A nanobody against a lipocalin-like protein from a Bathyarchaeota archaeon

A surface that sets hydrocarbon side chains beside charged ones poses two problems at once. Its nonpolar groups must be covered closely, while any polar group stripped of water needs a new partner. This was the situation at the site studied here, on a lipocalin-like domain-containing protein from a Candidatus Bathyarchaeota archaeon. All structures were computed, and every verdict on binding came from a prediction for the interface, with nothing measured.

Target sequence: MSITDFVGTWRLQSVETRKEDGSLHRQGKRKGYLIYSPEGYMGVSFMKEGRTEFASGDIRGGTVDEKIEAFNGYISYSGRFEVKDDKVIHVIEVSLFPNWIGERQERFYSFEDDTLTLSTPLQLVGGMMLSSHLVWEKVRD

Starting nanobody: DVQLVESGGGLVQPGGSLRLSCAASESFFKSSQLAWYRQGPGEQRELVAVINRGGETGYADSVKGRFTISRDNAKNMVYLLMSNLRPEDTAVYYCNRNSSTPWGQGTQVTVSS

Backbone model:
Amino acid sequence: MSITDFVGTWRLQSVETRKEDGSLHRQGKRKGYLIYSPEGYMGVSFMKEGRTEFASGDIRGGTVDEKIEAFNGYISYSGRFEVKDDKVIHVIEVSLFPNWIGERQERFYSFEDDTLTLSTPLQLVGGMMLSSHLVWEKVRD
Amino acid sequence: DVQLVESGGGLVQPGGSLRLSCAASESFFKSSQLAWYRQGPGEQRELVAVINRGGETGYADSVKGRFTISRDNAKNMVYLLMSNLRPEDTAVYYCNRNSSTPWGQGTQVTVSS
């Protein structure tokens, strides 16, 4: 339960959302990386598979619908991290979703062999009370 | 600096009502979600109710139909109206944003006959 146990590169293995009673709400395929640095910084990015390209090919182009789809299919933030008791705290400085900038969000963690599971508490998402559970596997070389 | 003050707790009989208040800094109210949590003796802190910027709400199953979360953006206040209180609602109640540090001192609610 120290910072050194977190340090490394982690590849996303699974994403589940669960209802308050613990039952599965949704399980989806995502690709992503979580990085905890020795300097006490972290970054996470994960995305849905099969993302639609912008037809124009222009990074500054894209239709309204293309931009909405691209936004909805991607999560990314970075900042610092701290470890306290049974939680890791993500101190968010940079975020795709602007409303998270400046937040110090708690994540429950558990280690099992080469996996790290990070869980959110219940949150209101799309009108439902859901928790997210992401399983990460340590990248080895 | 986040300043956060919960109030309105007290001793109440089963079936009674209380209204909790949370006064916080303006930056607190810009968060994506504001919520009330509670922690009973020897228990972990659990979510009670949540409200987002658009006014959409969610409740833990244990309090649905009895508790109402609301917010007043002009006064930077979040409220929890608790009705039909039960002994199992006894806890310290905390206001927070998306389960983030730091936490306030909370306000004690005790439901006892």

Residues are numbered sequentially along each chain, without an antibody numbering scheme. In the starting model, the binder's CDR2 and framework Leu47 covered a nonpolar patch formed by target Leu122, Leu124 and Met129. CDR3 made hydrogen bonds along a target strand bearing Glu103, Arg104 and Glu106, and CDR1 lay by target Phe97 and Glu103. Each candidate carried substitutions in the binder and was compared with the baseline, the best design up to that point.

1. Tyr59Met + Ser100Asp was predicted to be neutral, and the baseline was kept. In CDR3, Asp100 replaced serine's hydrogen bond to the target Arg104 backbone with salt bridges to target Lys84 and Arg104, but it also approached the like charge of target Glu82. Repulsion and the cost of desolvating a carboxylate may have offset the attraction. CDR2 position 59 only grazed the target with either side chain.

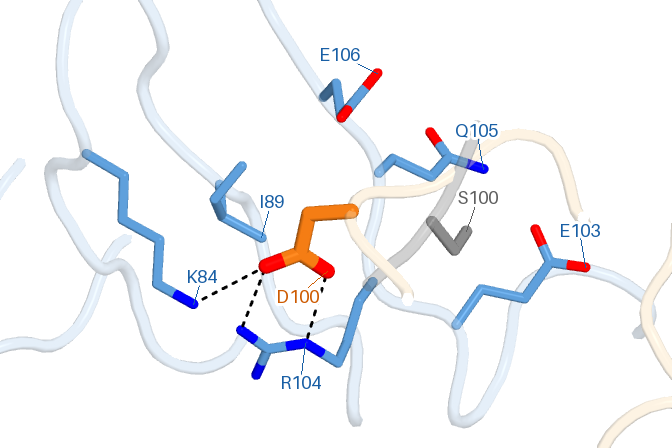
Ser100Asp near target Lys84, Arg104 and Glu106, with the old side chain in gray, the new one in orange and target residues in blue. Here and below, any dashes link polar atoms that lie close in one sampled model; only those that persist from model to model count as bonds in the text.

2. Thr57Phe + Ser100Ala was predicted to be deleterious and was discarded. Lacking a hydroxyl, Ala100 lost the hydrogen bond and packing that serine had made with target Arg104. In CDR2, Phe57 remained as marginal to target Leu124 as threonine had been, so the ring apparently offered no compensation.

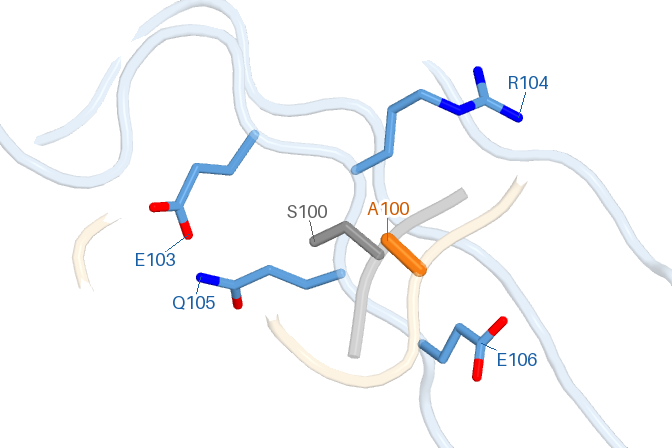
Ser100Ala with target Glu103, Arg104, Gln105 and Glu106.

3. For Asn52Leu + Tyr59His the prediction was beneficial, and this candidate became the baseline. Asn52 in CDR2 had scarcely reached target Leu124, whereas Leu52 packed against it. His59 stayed peripheral, and binder Gln33 lost its contacts with target Leu124. Matching one leucine with another is the likelier source of the gain, although neither substitution was tested alone.

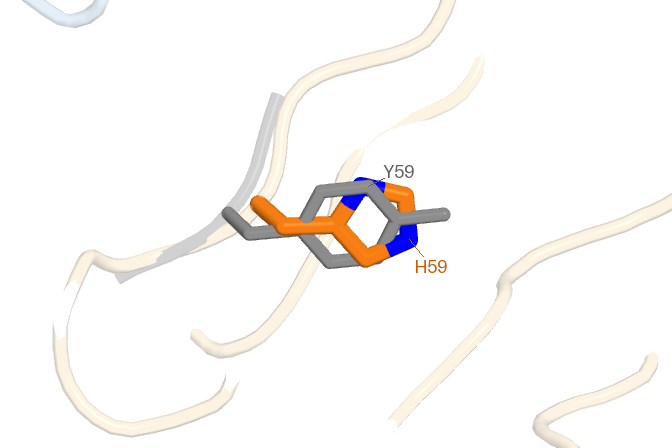
Tyr59His, with no target residue near enough to be drawn.

4. Val50Tyr + Glu56Gln + Thr57Val + Asn98Ser was predicted to be strongly deleterious and was dropped. No reliable binding arrangement emerged, leaving only the old contacts as evidence. Val50 in CDR2 had rested on target Leu124 and Met129, where tyrosine may have been too bulky. Glu56 had also packed against target Leu124, and Asn98 in CDR3 had hydrogen-bonded to target Gln123, so several disruptions were possible.

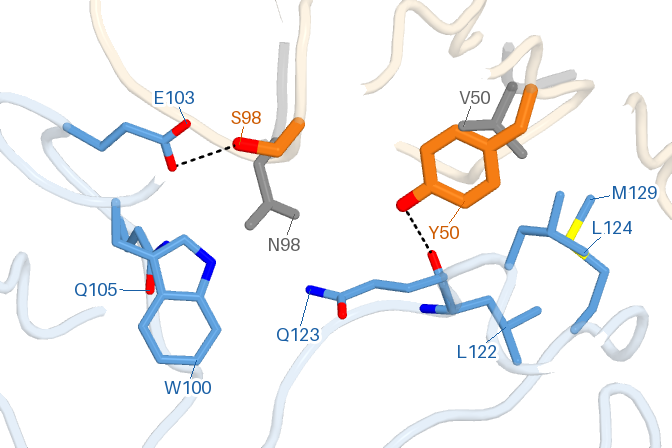
Val50Tyr and Asn98Ser with target residues including Gln123, Leu124 and Met129.

5. The pair Leu52Ala + Arg97Met was predicted to be deleterious, leaving the baseline in place. Ala52 was too short to maintain packing with target Leu124. In CDR3, Met97 still lay against target Glu103 but lacked arginine's positive charge and its hydrogen bond to the target Gly102 backbone. Either loss could have mattered, and renewed contact between binder Gln33 and target Leu124 did not make up the difference.

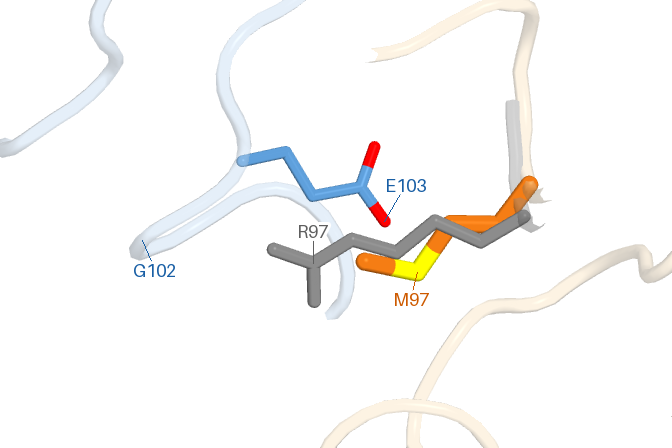
Arg97Met beside target Gly102 and Glu103.

6. Ser32Asp + Ser99Gln gave a strongly deleterious prediction and was set aside. Asp32 in CDR1 added a hydrogen bond to target Asn99 and packing with target Phe97. In CDR3, however, Gln99 kept only its contact with target Pro121, forfeiting serine's hydrogen bonds to target Glu106, including the pairing of their backbones. The longer side chain may have displaced the loop, or the new charge at position 32 may have been costly to bury.

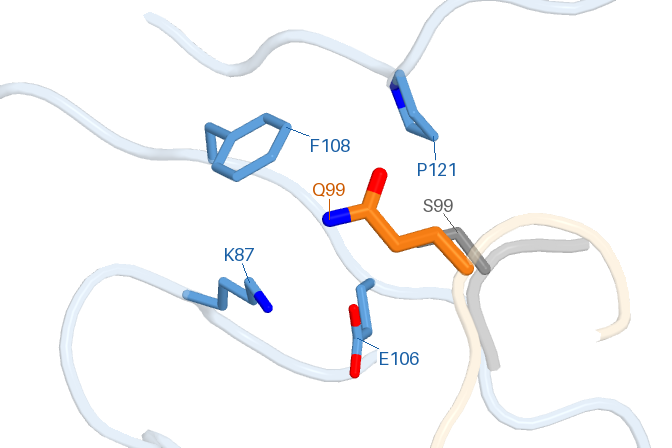
Ser99Gln among target Lys87, Glu106, Phe108 and Pro121.

7. Ser32Asn + Val50Ile + Asn98Pro + Thr101Asn was predicted to be beneficial, and all four were carried forward. Asn32 added hydrogen bonds to target Asn99 and, through backbone, to target Glu103. Ile50 packed against target Gln123 and Leu124, where valine had touched Leu124 and Met129. Pro98 exchanged a hydrogen bond to target Gln123 for packing with target Pro121. Binder Asn101 made a backbone hydrogen bond to target Glu106 in place of threonine's bonds to Arg104, while binder Ser99 let go of Glu106. CDR3 thus appeared to settle differently, perhaps stiffened by proline, but the credit could not be divided.

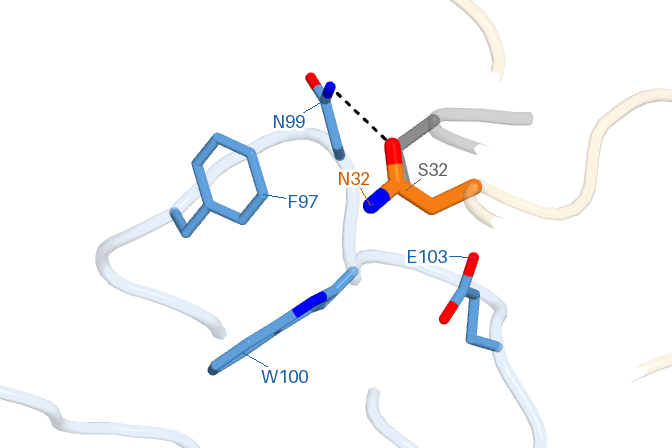
Ser32Asn with target Phe97, Asn99, Trp100 and Glu103.

8. Arg53Asp + Thr57Ile was predicted to be strongly deleterious and was rejected. The candidate had no dependable pose. Both CDR2 residues had been peripheral, Arg53 near target Asn99 and Thr57 near target Leu124, so their contacts did not explain the result. Reversing a charge near a partly acidic surface was one possible cause.

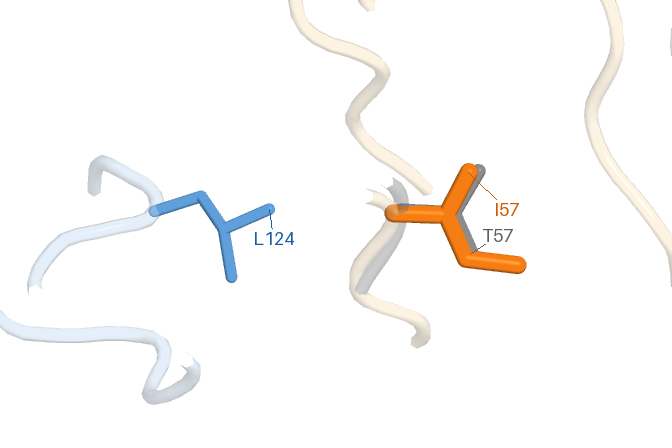
Thr57Ile near target Leu124, with the variant laid onto the earlier design's pose.

9. With Arg53Thr + Ser100Gly, the predicted effect was strongly deleterious, and the baseline stood. The complex could not be modelled with confidence. Ser100 by now only brushed target Glu106, so little direct contact was at stake. Glycine may have loosened CDR3, although the removal of Arg53, shared with the preceding candidate, was equally suspect.

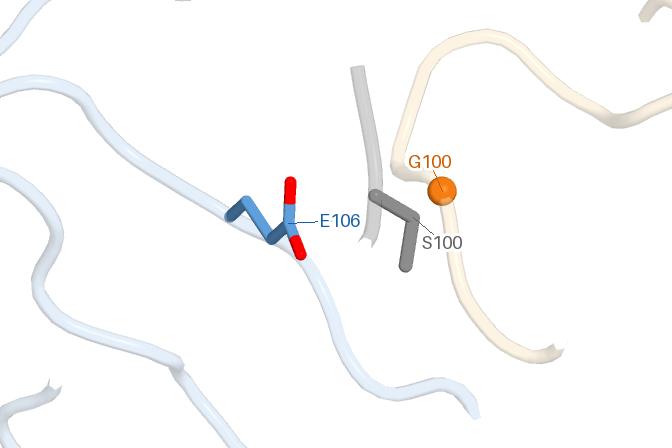
Ser100Gly beside target Glu106.

10. Ser31Leu + Asn32Phe + Ile50Leu + Ser99Tyr was predicted to be strongly deleterious and went no further. It yielded no credible pose. Phenylalanine could not reproduce the side-chain hydrogen bonding of binder Asn32 with target Asn99, and leucine changed the branching that had fitted target Gln123 and Leu124. Tyrosine put a large ring where serine had lain by target Lys87 and Pro121. Any of these might have spoiled the fit.

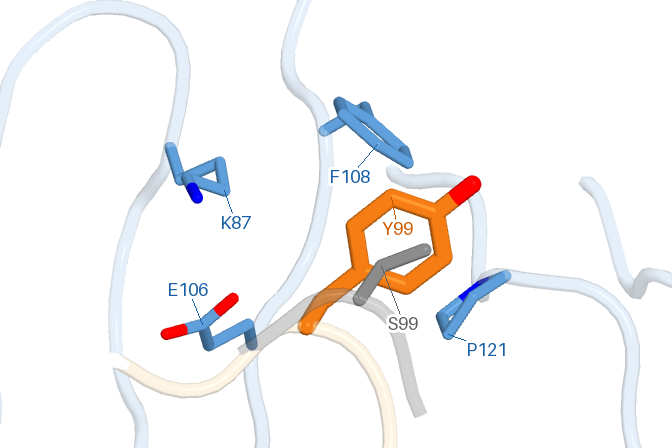
Ser99Tyr with target Lys87, Glu106, Phe108 and Pro121.

11. Leu52Ile + Pro98Ser was likewise predicted to be strongly deleterious, so the baseline was retained. Ile52 still packed against target Leu124. Ser98, by contrast, lost proline's contact with target Pro121, and neighboring binder Ser99 lost its packing there too. This pointed to position 98, where a nonpolar ring may have both supplied contact and held the loop in shape.

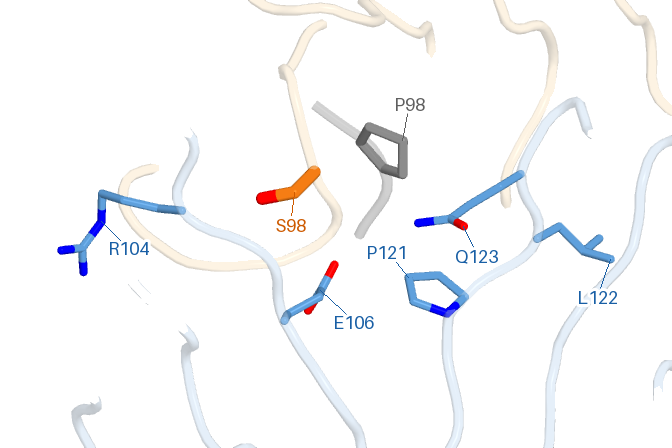
Pro98Ser with target residues including Glu106, Pro121 and Gln123.

12. Gly58Leu + Pro98Ile was predicted to be deleterious and was not adopted. Packing nevertheless increased: Leu58 in CDR2 reached target Leu124, Met128 and Met129, which glycine had at most grazed, and Ile98 touched target Gln123 as well as Pro121. Framework Asp61 lost its backbone hydrogen bond to target Glu20. Since glycine and proline both have unusual backbone preferences, conformational costs may have outweighed the added contact.

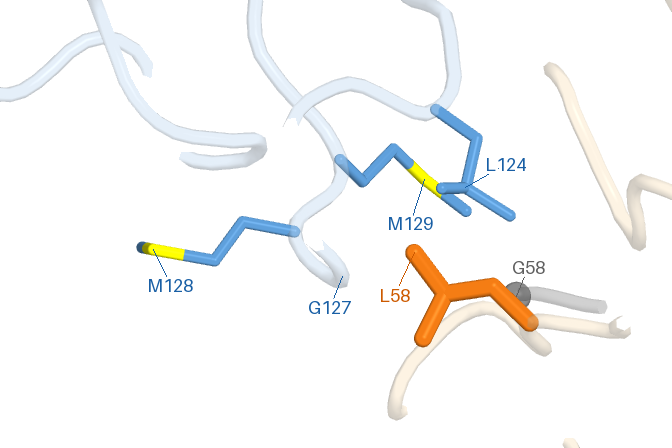
Gly58Leu with target Leu124, Gly127, Met128 and Met129.

13. The prediction for Ser31Arg + Ser100Lys was strongly deleterious, and the baseline was unchanged. No trustworthy pose was found. The serines had lain at the fringes of target Glu103 and Glu106, respectively, but nearby acids did not guarantee useful salt bridges. The long cations may have lacked room, or Lys100 may have been repelled by target Arg104.

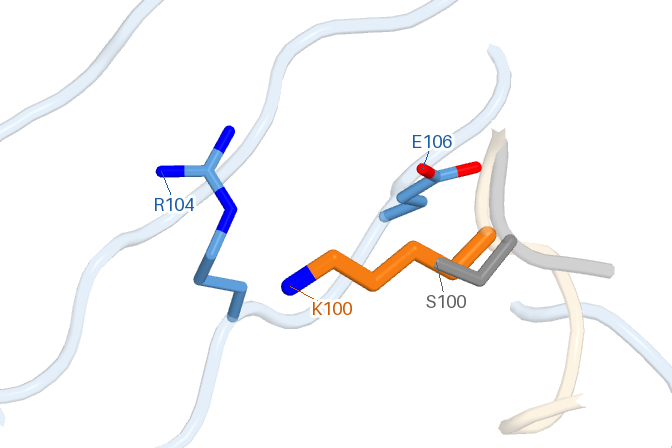
Ser100Lys near target Arg104 and Glu106, with the variant laid onto the earlier design's pose.

14. Leu52Met + Ser99Phe was predicted to be deleterious and was abandoned. Met52 preserved contact with target Leu124, though with a more flexible side chain. Phe99 packed against target Gln105, Pro121 and Gln123, but the backbone hydrogen bond to target Lys87 disappeared. Accommodating the ring may have pulled CDR3 from a more favorable position.

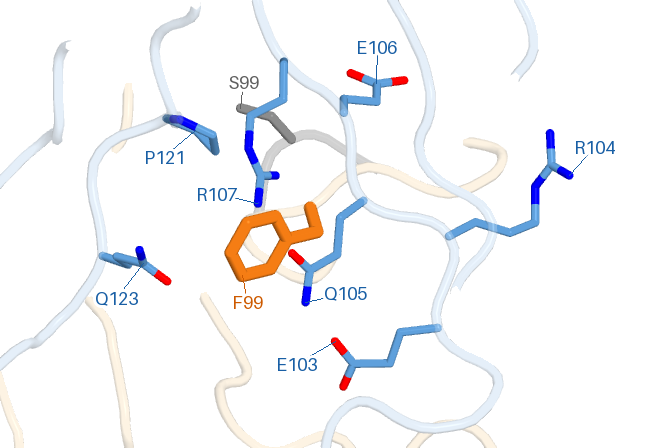
Ser99Phe with target residues including Gln105, Pro121 and Gln123, with the old binder laid onto the new pose.

15. Phe28Ile + Ser99Asn was predicted to be beneficial and became the baseline. Binder Asn99 retained serine's backbone hydrogen bond to target Lys87 and its packing with target Pro121, while CDR1 position 28 made no consistent contact before or after. Elsewhere, binder Gln33 gained packing with target Leu124 and Pro98 with target Gln123, although Arg97 approached the like charge of target Arg104. The benefit may therefore have been indirect, and could have come from either substitution.

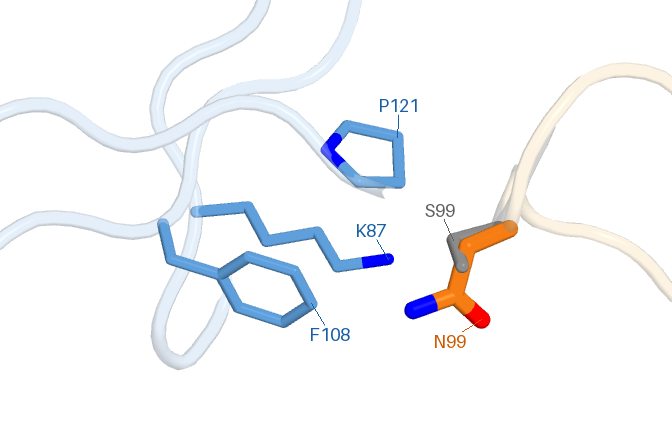
Ser99Asn with target Lys87, Phe108 and Pro121.

This last candidate was the best overall, with a confidently modelled interface and predicted binding far better than that of the starting design. It carried Phe28Ile + Ser32Asn + Val50Ile + Asn52Leu + Tyr59His + Asn98Pro + Ser99Asn + Thr101Asn.

Final nanobody: DVQLVESGGGLVQPGGSLRLSCAASESIFKSNQLAWYRQGPGEQRELVAIILRGGETGHADSVKGRFTISRDNAKNMVYLLMSNLRPEDTAVYYCNRPNSNPWGQGTQVTVSS

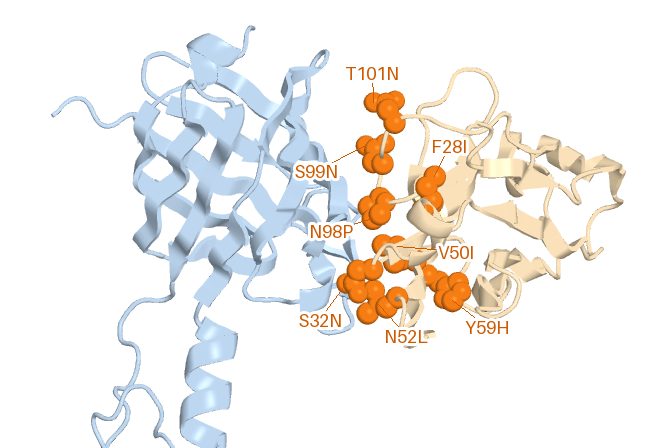
The whole final complex, with the target in pale blue, the binder in pale orange and side chains that differ from the start as orange spheres.

The predictions favored covering the target's Leu122, Leu124 and Met129 patch with medium-sized aliphatic side chains, namely binder Leu47, Ile50 and Leu52, flanked by Gln33 and Glu56. They favored proline at binder position 98 against target Pro121 and Gln123, followed by a compact polar residue at 99 that preserved the backbone bond to target Lys87. Neutral amides suited the polar margins, with binder Asn32 meeting target Asn99 and Glu103, and binder Asn101 meeting target Glu106.

Because substitutions were always combined, the cautions are inferences. The predictions disfavored candidates with aromatic rings at binder positions 32, 50 or 99, glutamine at 99, or nonpolar replacements for Thr57. Candidates that replaced Ser31, Arg53, Gly58 or Arg97, or put alanine, glycine or lysine at 100, also fared worse. On this target the models favored close packing that preserved the loops' fit, while extra bulk or charge alone brought no predicted gain.